# Mutations at the interface of a minibinder with a bacterial major exported protein

The target was the bacterial major exported protein. Its binding site consisted mostly of loops, with a few adjoining strand residues, and mixed small hydrophobic patches with polar and charged groups.

Target sequence: MAVDMYLELDGVQGESAIKTNAIDIESWSFGMHQQGTGHVATGSGAGKVQVQDISIMKHSDKSTPTLMLKLCKGDHIAKGKIVVRKAGGQKPIEYIVVDMEHILITNFQTSGSNAGDLVSESLTLNFAKFKVAYTPQKAEGSGSGKNEMGWDVAKNVTA

Starting 81-residue minibinder: SDYDYSDFGAGDSGEGLSLEQLRKNLAYARNLLAKYRRRYARYAKKGDSPKNDYTRRYLRRKIRIVERRIRLIEARIRELQ

Predicted structure:
Amino acid sequence: MAVDMYLELDGVQGESAIKTNAIDIESWSFGMHQQGTGHVATGSGAGKVQVQDISIMKHSDKSTPTLMLKLCKGDHIAKGKIVVRKAGGQKPIEYIVVDMEHILITNFQTSGSNAGDLVSESLTLNFAKFKVAYTPQKAEGSGSGKNEMGWDVAKNVTA
Amino acid sequence: SDYDYSDFGAGDSGEGLSLEQLRKNLAYARNLLAKYRRRYARYAKKGDSPKNDYTRRYLRRKIRIVERRIRLIEARIRELQ
Repeated sequence: MAVDMYLELDGVQGESAIKTNAIDIESWSFGMHQQGTGHVATGSGAGKVQVQDISIMKHSDKSTPTLMLKLCKGDHIAKGKIVVRKAGGQKPIEYIVVDMEHILITNFQTSGSNAGDLVSESLTLNFAKFKVAYTPQKAEGSGSGKNEMGWDVAKNVTA
Repeated sequence: SDYDYSDFGAGDSGEGLSLEQLRKNLAYARNLLAKYRRRYARYAKKGDSPKNDYTRRYLRRKIRIVERRIRLIEARIRELQ
């Protein structure tokens, strides 16, 4: 399945083919963990969910020095968004959208070679809040009902 | 130094964009297309290898995306003129 994927970060301009000033990405990964404590006899509440930083793979573009500087300075980025769009029909459907707030870039790696223009890079994003929206695509290519969640990681509550 | 935040968050070809913003997005997309086409021309001449094949496929994909994006923006501009 062919998808278009891009990242938007407040104050960061990239070279996306998909959306002006966004950053084209090649992959992303995201995870979270809750310890299973249901067999413990104590009256303690559930543990706090551990939300991993989002990992992103991209190729070098004009966002690269901006991202490096924001990491070096420890700058918080107010808002960011990952968009996964299915390429098809006359109206692209935003299949998966991940919104993030209060973002810190926690890792950045860039790796070049003498073989060409495509420099591979990776970064990780820490955030205080996030929302995930999933929109199934109907067989005729239109979107159907959106299913979403949001979490305030810092406060450990629904957002 | 100041970062230019003027274009952040604006849709490229979506409904509700002003004619002025659509023209800016079109110029951006046309410049990007020219850049990808020049890069592809260099790689089209290179020999076969897994890395060169990947780069050619990558650039070809980006060209197709930008060409489609340009068509959508041009159509939207015609609707508003």

All structures and effects on binding were computed by a predictive model, not measured. Each round applied script-chosen mutations to the best binder so far, the running best, and was compared with it.

At the start, binder helices 2 and 3 lay across two target loops, E15 to N21 and A115 to L118. Helix 3 also reached target D4, D24 and H59, while a loop near the binder's N-terminus met target E8, K19 and T20.

## The rim of the interface

Round 1 changed Y to F at position 5, G to L at position 9 and R to T at position 39. Binder Y5 and G9 had grazed target D10 and K19, respectively, and R39 had formed a salt bridge with target D117. Predicted affinity stayed about the same, and the mutations were dropped. F5 rested against target V97, A133 and K146, and L9 against target K91, perhaps offsetting the lost salt bridge.

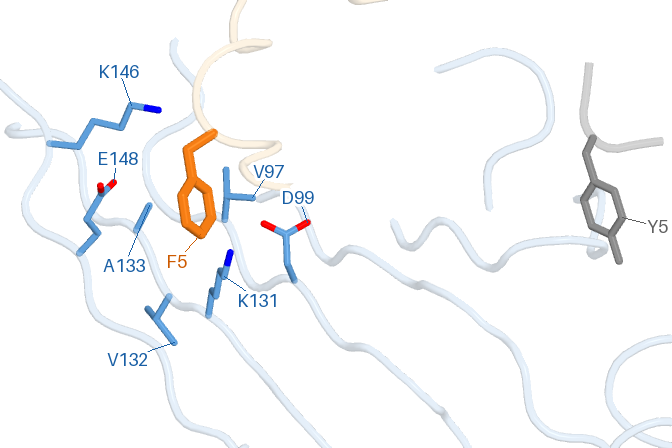
Y to F at position 5 near target V97, A133 and K146, with the old binder overlaid on the new pose (old side chain gray, new orange, target residues blue). Here and below, any dashes link polar atoms that lie close in one sampled model; the text counts only contacts that most of the models share.

Round 2 replaced L with Y at position 72, which had lightly touched target Q90. The mutation was expected to make little difference and was not kept. The tyrosine found no lasting partner.

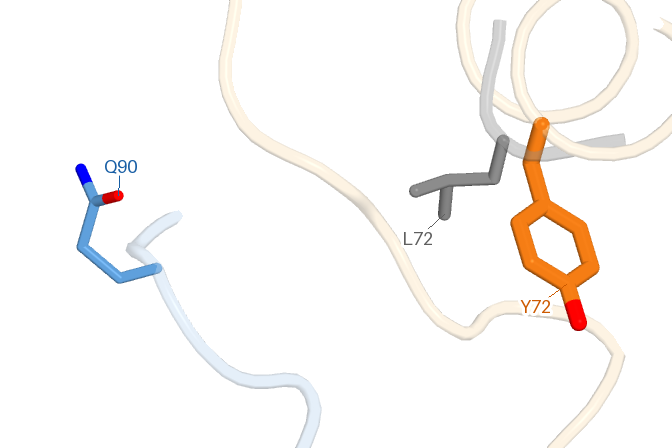
L to Y at position 72, beside target Q90.

Round 3 combined G to D at position 11, K to Q at position 51 and R to K at position 68. Binder G11 had grazed target K19, K51 had rested on target A115, and R68 had hydrogen-bonded to the backbone of target G89. Predicted affinity increased, and this design became the running best. In a shifted pose, D11 formed a salt bridge with target K19, while Q51 and K68 made only marginal contact. The new charge pair may have contributed, but no variant isolated it.

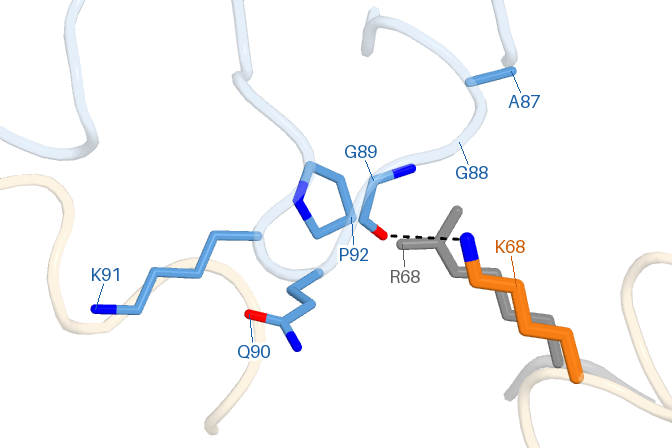
R to K at position 68, alongside target A87 to P92.

Round 4 changed Y to S at position 5, which by then had no stable target contact. Predicted affinity was essentially unchanged, so the running best stood. Serine likewise found no partner, and binder D11 lost its packing against target K19 as the pose moved.

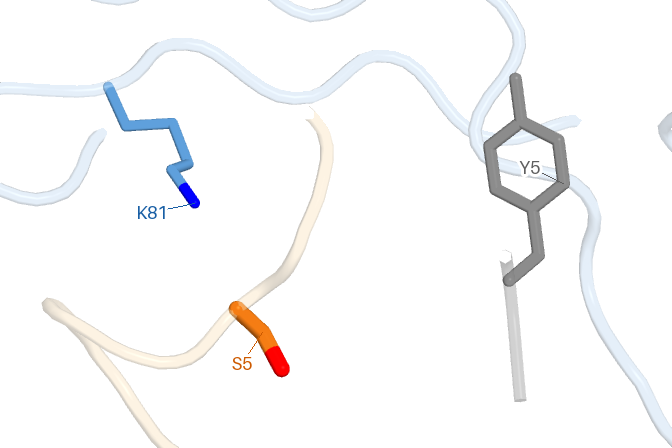
Y to S at position 5 near target K81, with the old binder overlaid on the new pose.

Round 5 introduced Y to L at position 5, F to Y at position 8 and K to H at position 68. Binder Y5 had been free of the target, while F8 and K68 had brushed target P92 and G88. The set was expected neither to help nor to hurt and was dropped. L5 met target V97 and binder D11 paired with target R85, but Y8 and H68 had no persistent contacts.

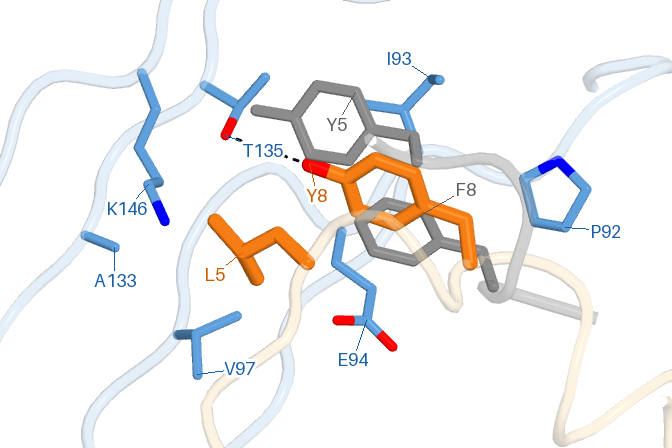
F to Y at position 8 and Y to L at position 5, near target P92, E94 and V97.

## Helix 3 and the N-terminal segment

Round 6 changed Y to A at position 54 and Y to M at position 58. Both tyrosines had lain against target L118, with Y54 hydrogen-bonding to target H59 and Y58 packing against it. Predicted affinity decreased, and both tyrosines were retained. A54 lost contact and M58 only grazed target L118, suggesting that this patch favored broad aromatic side chains.

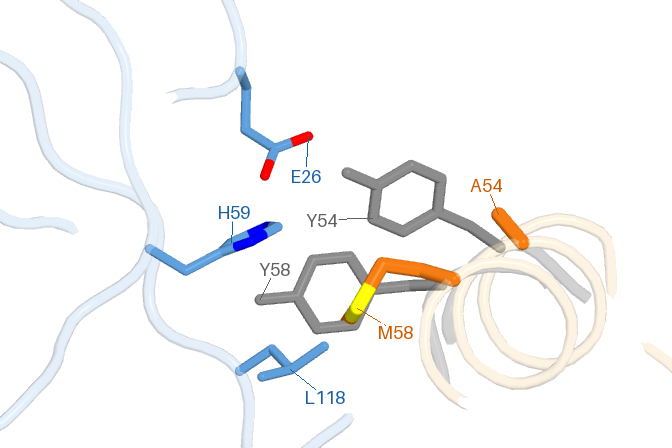
Y to A at position 54 and Y to M at position 58, facing target E26, H59 and L118.

Round 7 paired V to L at position 66 with L to Y at position 72. Binder V66 had packed against target A17, whereas L72 had no regular partner. Together they were expected to help, and both were carried forward. The pose shifted, with L66 still on target A17 and Y72 unengaged. Leucine may have filled the space beside the small alanine better, although it was never tested alone.

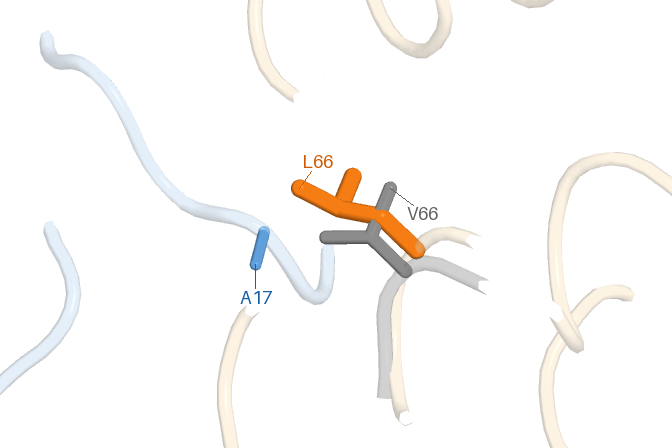
V to L at position 66, beside target A17.

Round 8 changed D to S at position 2, D to A at position 7 and R to M at position 69. Binder D2 had been unengaged, D7 had hydrogen-bonded to the backbone of target Q90 and K91, and R69 to target T20 and the A17 backbone. The combination was expected to hurt and was discarded. S2 and A7 made no stable contact, and M69 merely brushed target A17. Losing either set of hydrogen bonds could have been responsible.

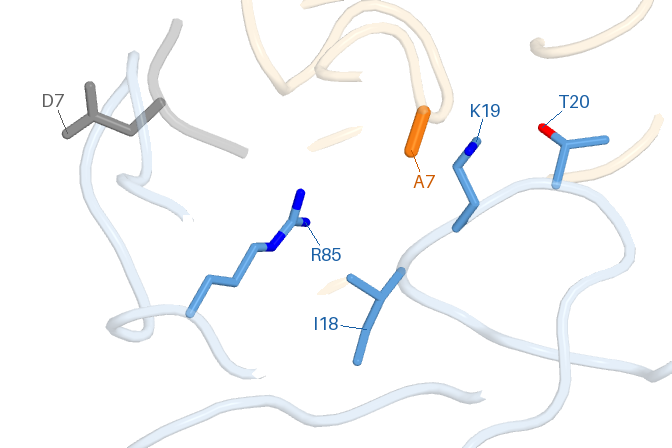
D to A at position 7 near target I18, K19, T20 and R85, with the old binder overlaid on the new pose.

Round 9 changed F to L at position 8, then in slight contact with target I18 and R85. Predicted affinity held about level, and phenylalanine stayed. Leucine also grazed target R85, so one marginal contact appeared to have replaced another.

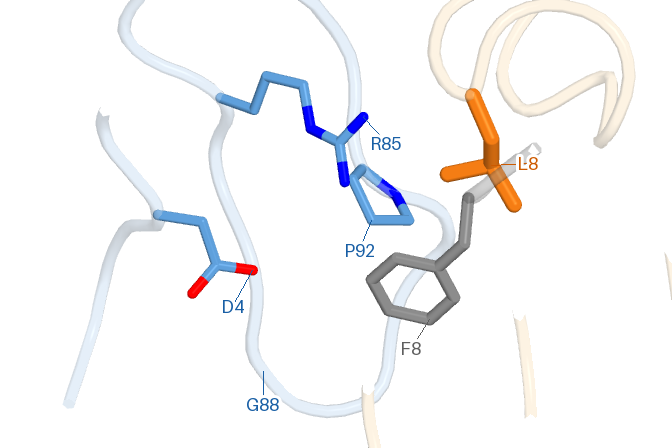
F to L at position 8, near target D4, R85, G88 and P92.

Round 10 applied Y to S at position 5 to the current running best, in which the tyrosine had no lasting target contact. Predicted affinity increased, and the serine was kept. S5 was also unengaged, but the pose shifted and binder F8 settled against target E8, N21 and A22. The benefit was probably indirect and dependent on the surrounding sequence, since the same mutation had been neutral in round 4.

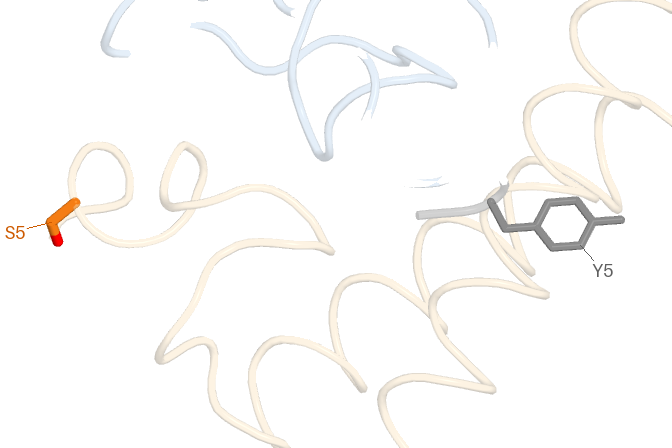
Y to S at position 5, with the old binder overlaid on the new pose and no target residue close enough to draw.

## Contacts around target T20 and L118

Round 11 introduced N to A at position 25 and L to P at position 32. Binder N25 had hydrogen-bonded to target T20, and L32 had covered target E15 and A17. Predicted affinity decreased sharply, and the pair was rejected. Neither new residue held contact, and binder F8 lost its recent packing. Proline may also have distorted helix 2, but the two effects were not separated.

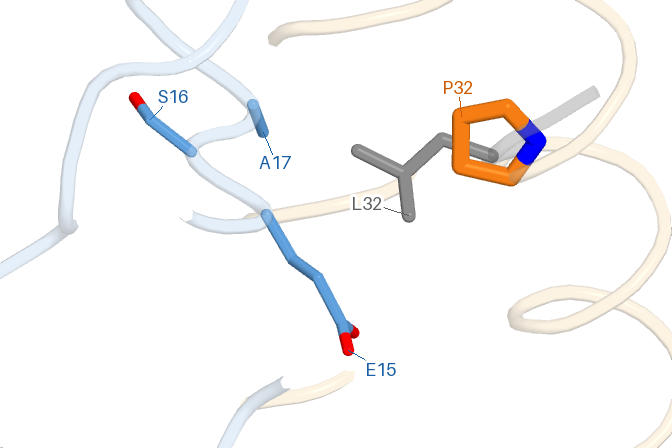
L to P at position 32, beside target E15, S16 and A17.

Round 12 changed Y to F at position 28, T to V at position 55 and K to A at position 62. Binder Y28 had rested on target T20 and N21 and hydrogen-bonded to the backbone of target S16 and N21. T55 had touched target L118, and K62 had formed a salt bridge with target D24. These mutations were expected to hurt greatly and were dropped. F28 and V55 still packed against target T20 and L118, which pointed to lost polar contacts as the likely cost: the tyrosine's hydrogen bonds, the salt bridge, and the bond from binder N25 to target T20.

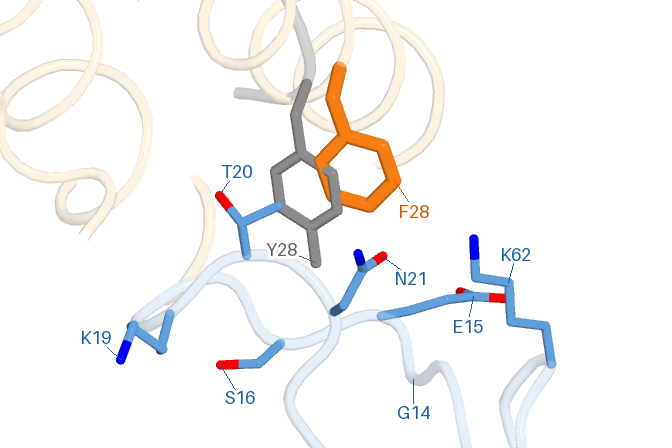
Y to F at position 28, near target S16, T20 and N21.

Round 13 combined Y to F at position 3, Y to Q at position 28 and Y to H at position 43. Binder Y3 had touched target G11, Y28 had bridged target S16 and N21, and Y43 had lain against target D117. Predicted affinity decreased, leaving the running best in place. F3 moved to a patch around target M100 and F130, and H43 hydrogen-bonded to target D117. Q28 only skimmed target T20 and N21, a loss that may have outweighed those gains.

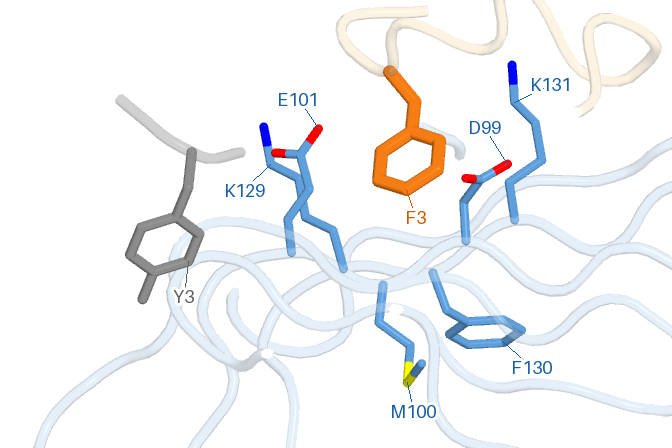
Y to F at position 3 near target D99 to E101 and K129 to K131, with the old binder overlaid on the new pose.

Round 14 changed only Y to M at position 58, where the ring had covered target H59 and L118. The mutation was expected to hurt and was not adopted. Methionine kept target L118 but lost H59, and the shifted pose displaced binder F8. A flexible chain probably matched the histidine less well than a flat ring.

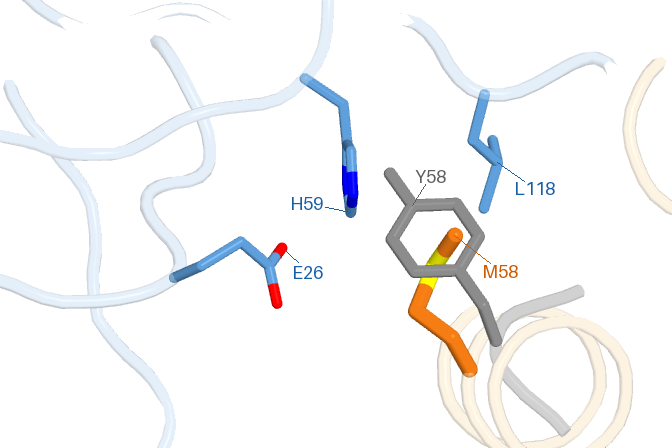
Y to M at position 58, facing target E26, H59 and L118.

Round 15 changed Y to F at position 58, starting from the same contacts with target H59 and L118. Predicted affinity hardly moved, and tyrosine remained. Phenylalanine preserved both contacts, implying that the ring mattered more than its hydroxyl.

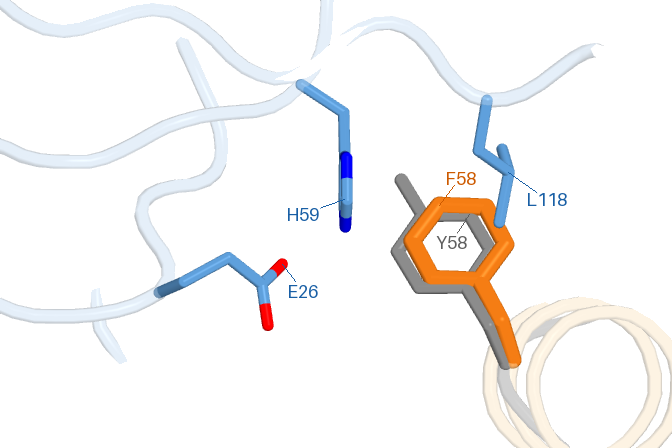
Y to F at position 58, facing target E26, H59 and L118.

## The target loop from E15 to N21 and its surroundings

Round 16 introduced A to I at position 10, Y to R at position 28 and K to P at position 62. Binder A10 had grazed target K19, Y28 had bonded to the target loop's backbone, and K62 had paired with target D24. Predicted affinity decreased steeply, and the design was discarded. The binder could not be placed reliably, so its contacts offered no explanation. A proline within helix 3 and the loss of Y28 were both plausible causes.

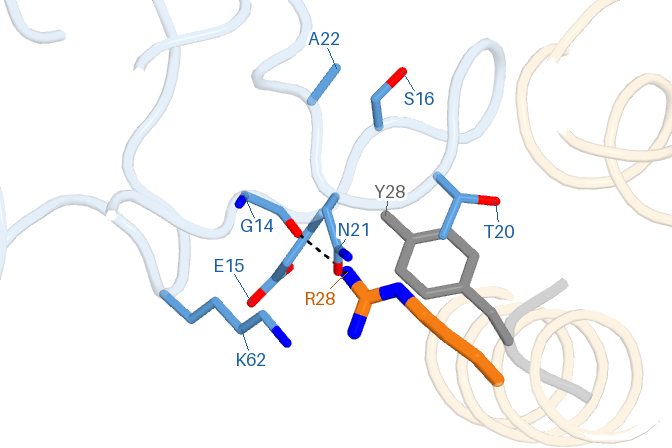
Y to R at position 28, near target S16, T20 and N21.

Round 17 changed Y to D at position 3, Y to G at position 36 and L to N at position 66. Binder Y3 and L66 had packed against target G11 and A17, and Y36 had brushed target E15. The set was expected to hurt and was not kept. D3 and G36 lacked stable contacts, while N66 stayed on target A17. A polar amide may have suited that methyl group poorly, and glycine may have loosened helix 2.

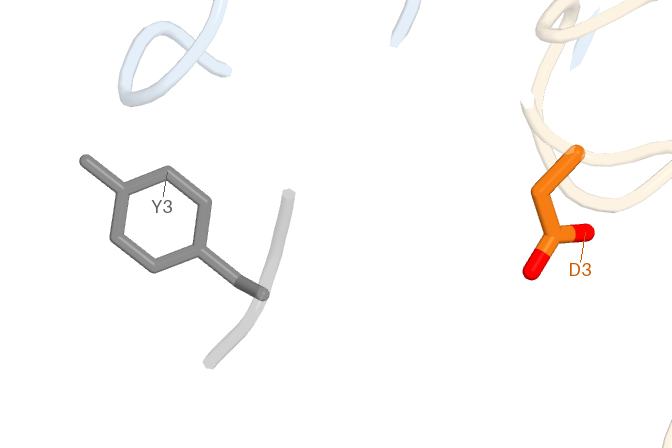
Y to D at position 3, with the old binder overlaid on the new pose and no target residue close enough to draw.

Round 18 changed R to I at position 69, which had hydrogen-bonded to target T20. A large decrease in predicted affinity followed, so arginine was retained. Isoleucine only grazed target A17 and I18, and binder F8 lost its packing as the pose moved. Consistent with round 8, the position seemed to need a long hydrogen-bond donor.

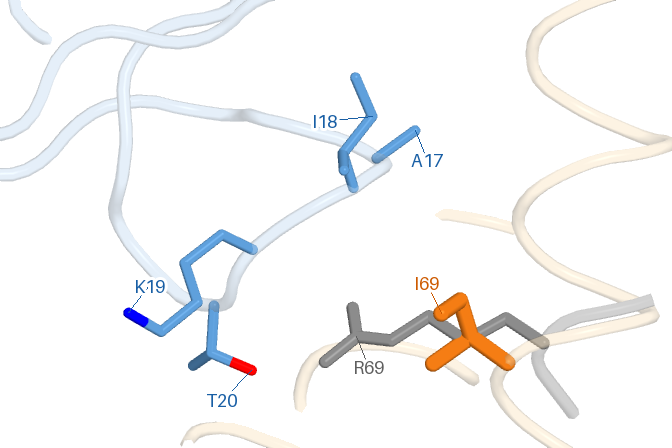
R to I at position 69, beside target A17 to T20.

Round 19 paired F to H at position 8 with Y to E at position 28. Binder F8 had nestled among target E8, L9, N21 and A22, and Y28 had bonded to the backbone of target S16 and N21. Predicted affinity decreased, and neither mutation was kept. H8 disengaged, E28 scarcely reached target T20, and binder N25 lost its hydrogen bond. Either mutation could have weakened the modelled hold on this region.

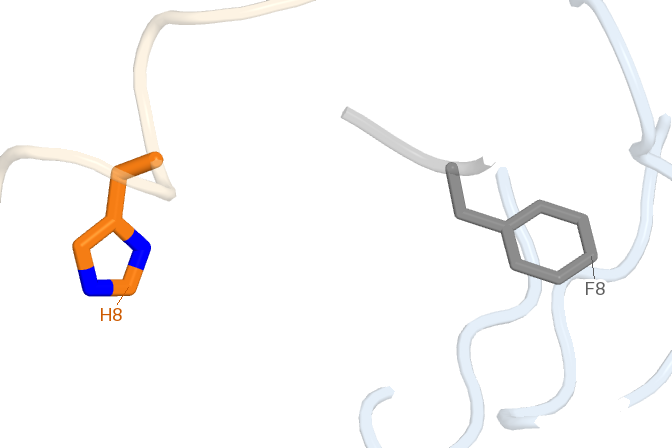
F to H at position 8, with the old binder overlaid on the new pose and no target residue close enough to draw.

## The whole interface

The overall best design came from round 10, with a confidently modelled interface and a predicted affinity far above the start. It carried Y to S at position 5, G to D at position 11, K to Q at position 51, V to L at position 66, R to K at position 68 and L to Y at position 72.

Final sequence: SDYDSSDFGADDSGEGLSLEQLRKNLAYARNLLAKYRRRYARYAKKGDSPQNDYTRRYLRRKIRILEKRIRYIEARIRELQ

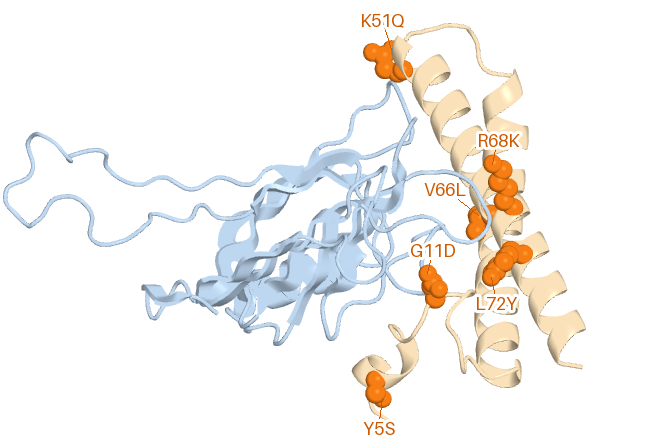
The final complex, with the target pale blue, the binder pale orange and side chains that differ from the start as orange spheres.

The predictions favored a binder that held the target loop from E15 to N21 through both hydrogen bonds and nonpolar packing. Binder R69, Y28 and N25 supplied the bonds, with the clearest evidence for R69, while L32, I65 and L66 surrounded target A17. At target H59 and L118, the predictions favored an aromatic ring at binder position 58, either Y or F, alongside Y54.

Binder D11, R39, R61 and K62 complemented the charges of target R85, D117, D4 and D24, respectively, although none was tested alone. Serine at binder position 5 was favored only in the later sequence, and extra N-terminal contacts did not reliably raise predicted affinity. The predictions argued against aliphatic replacements at binder positions 58 and 69 and, from combined mutations only, against replacing Y28 or placing proline in the contacting helices.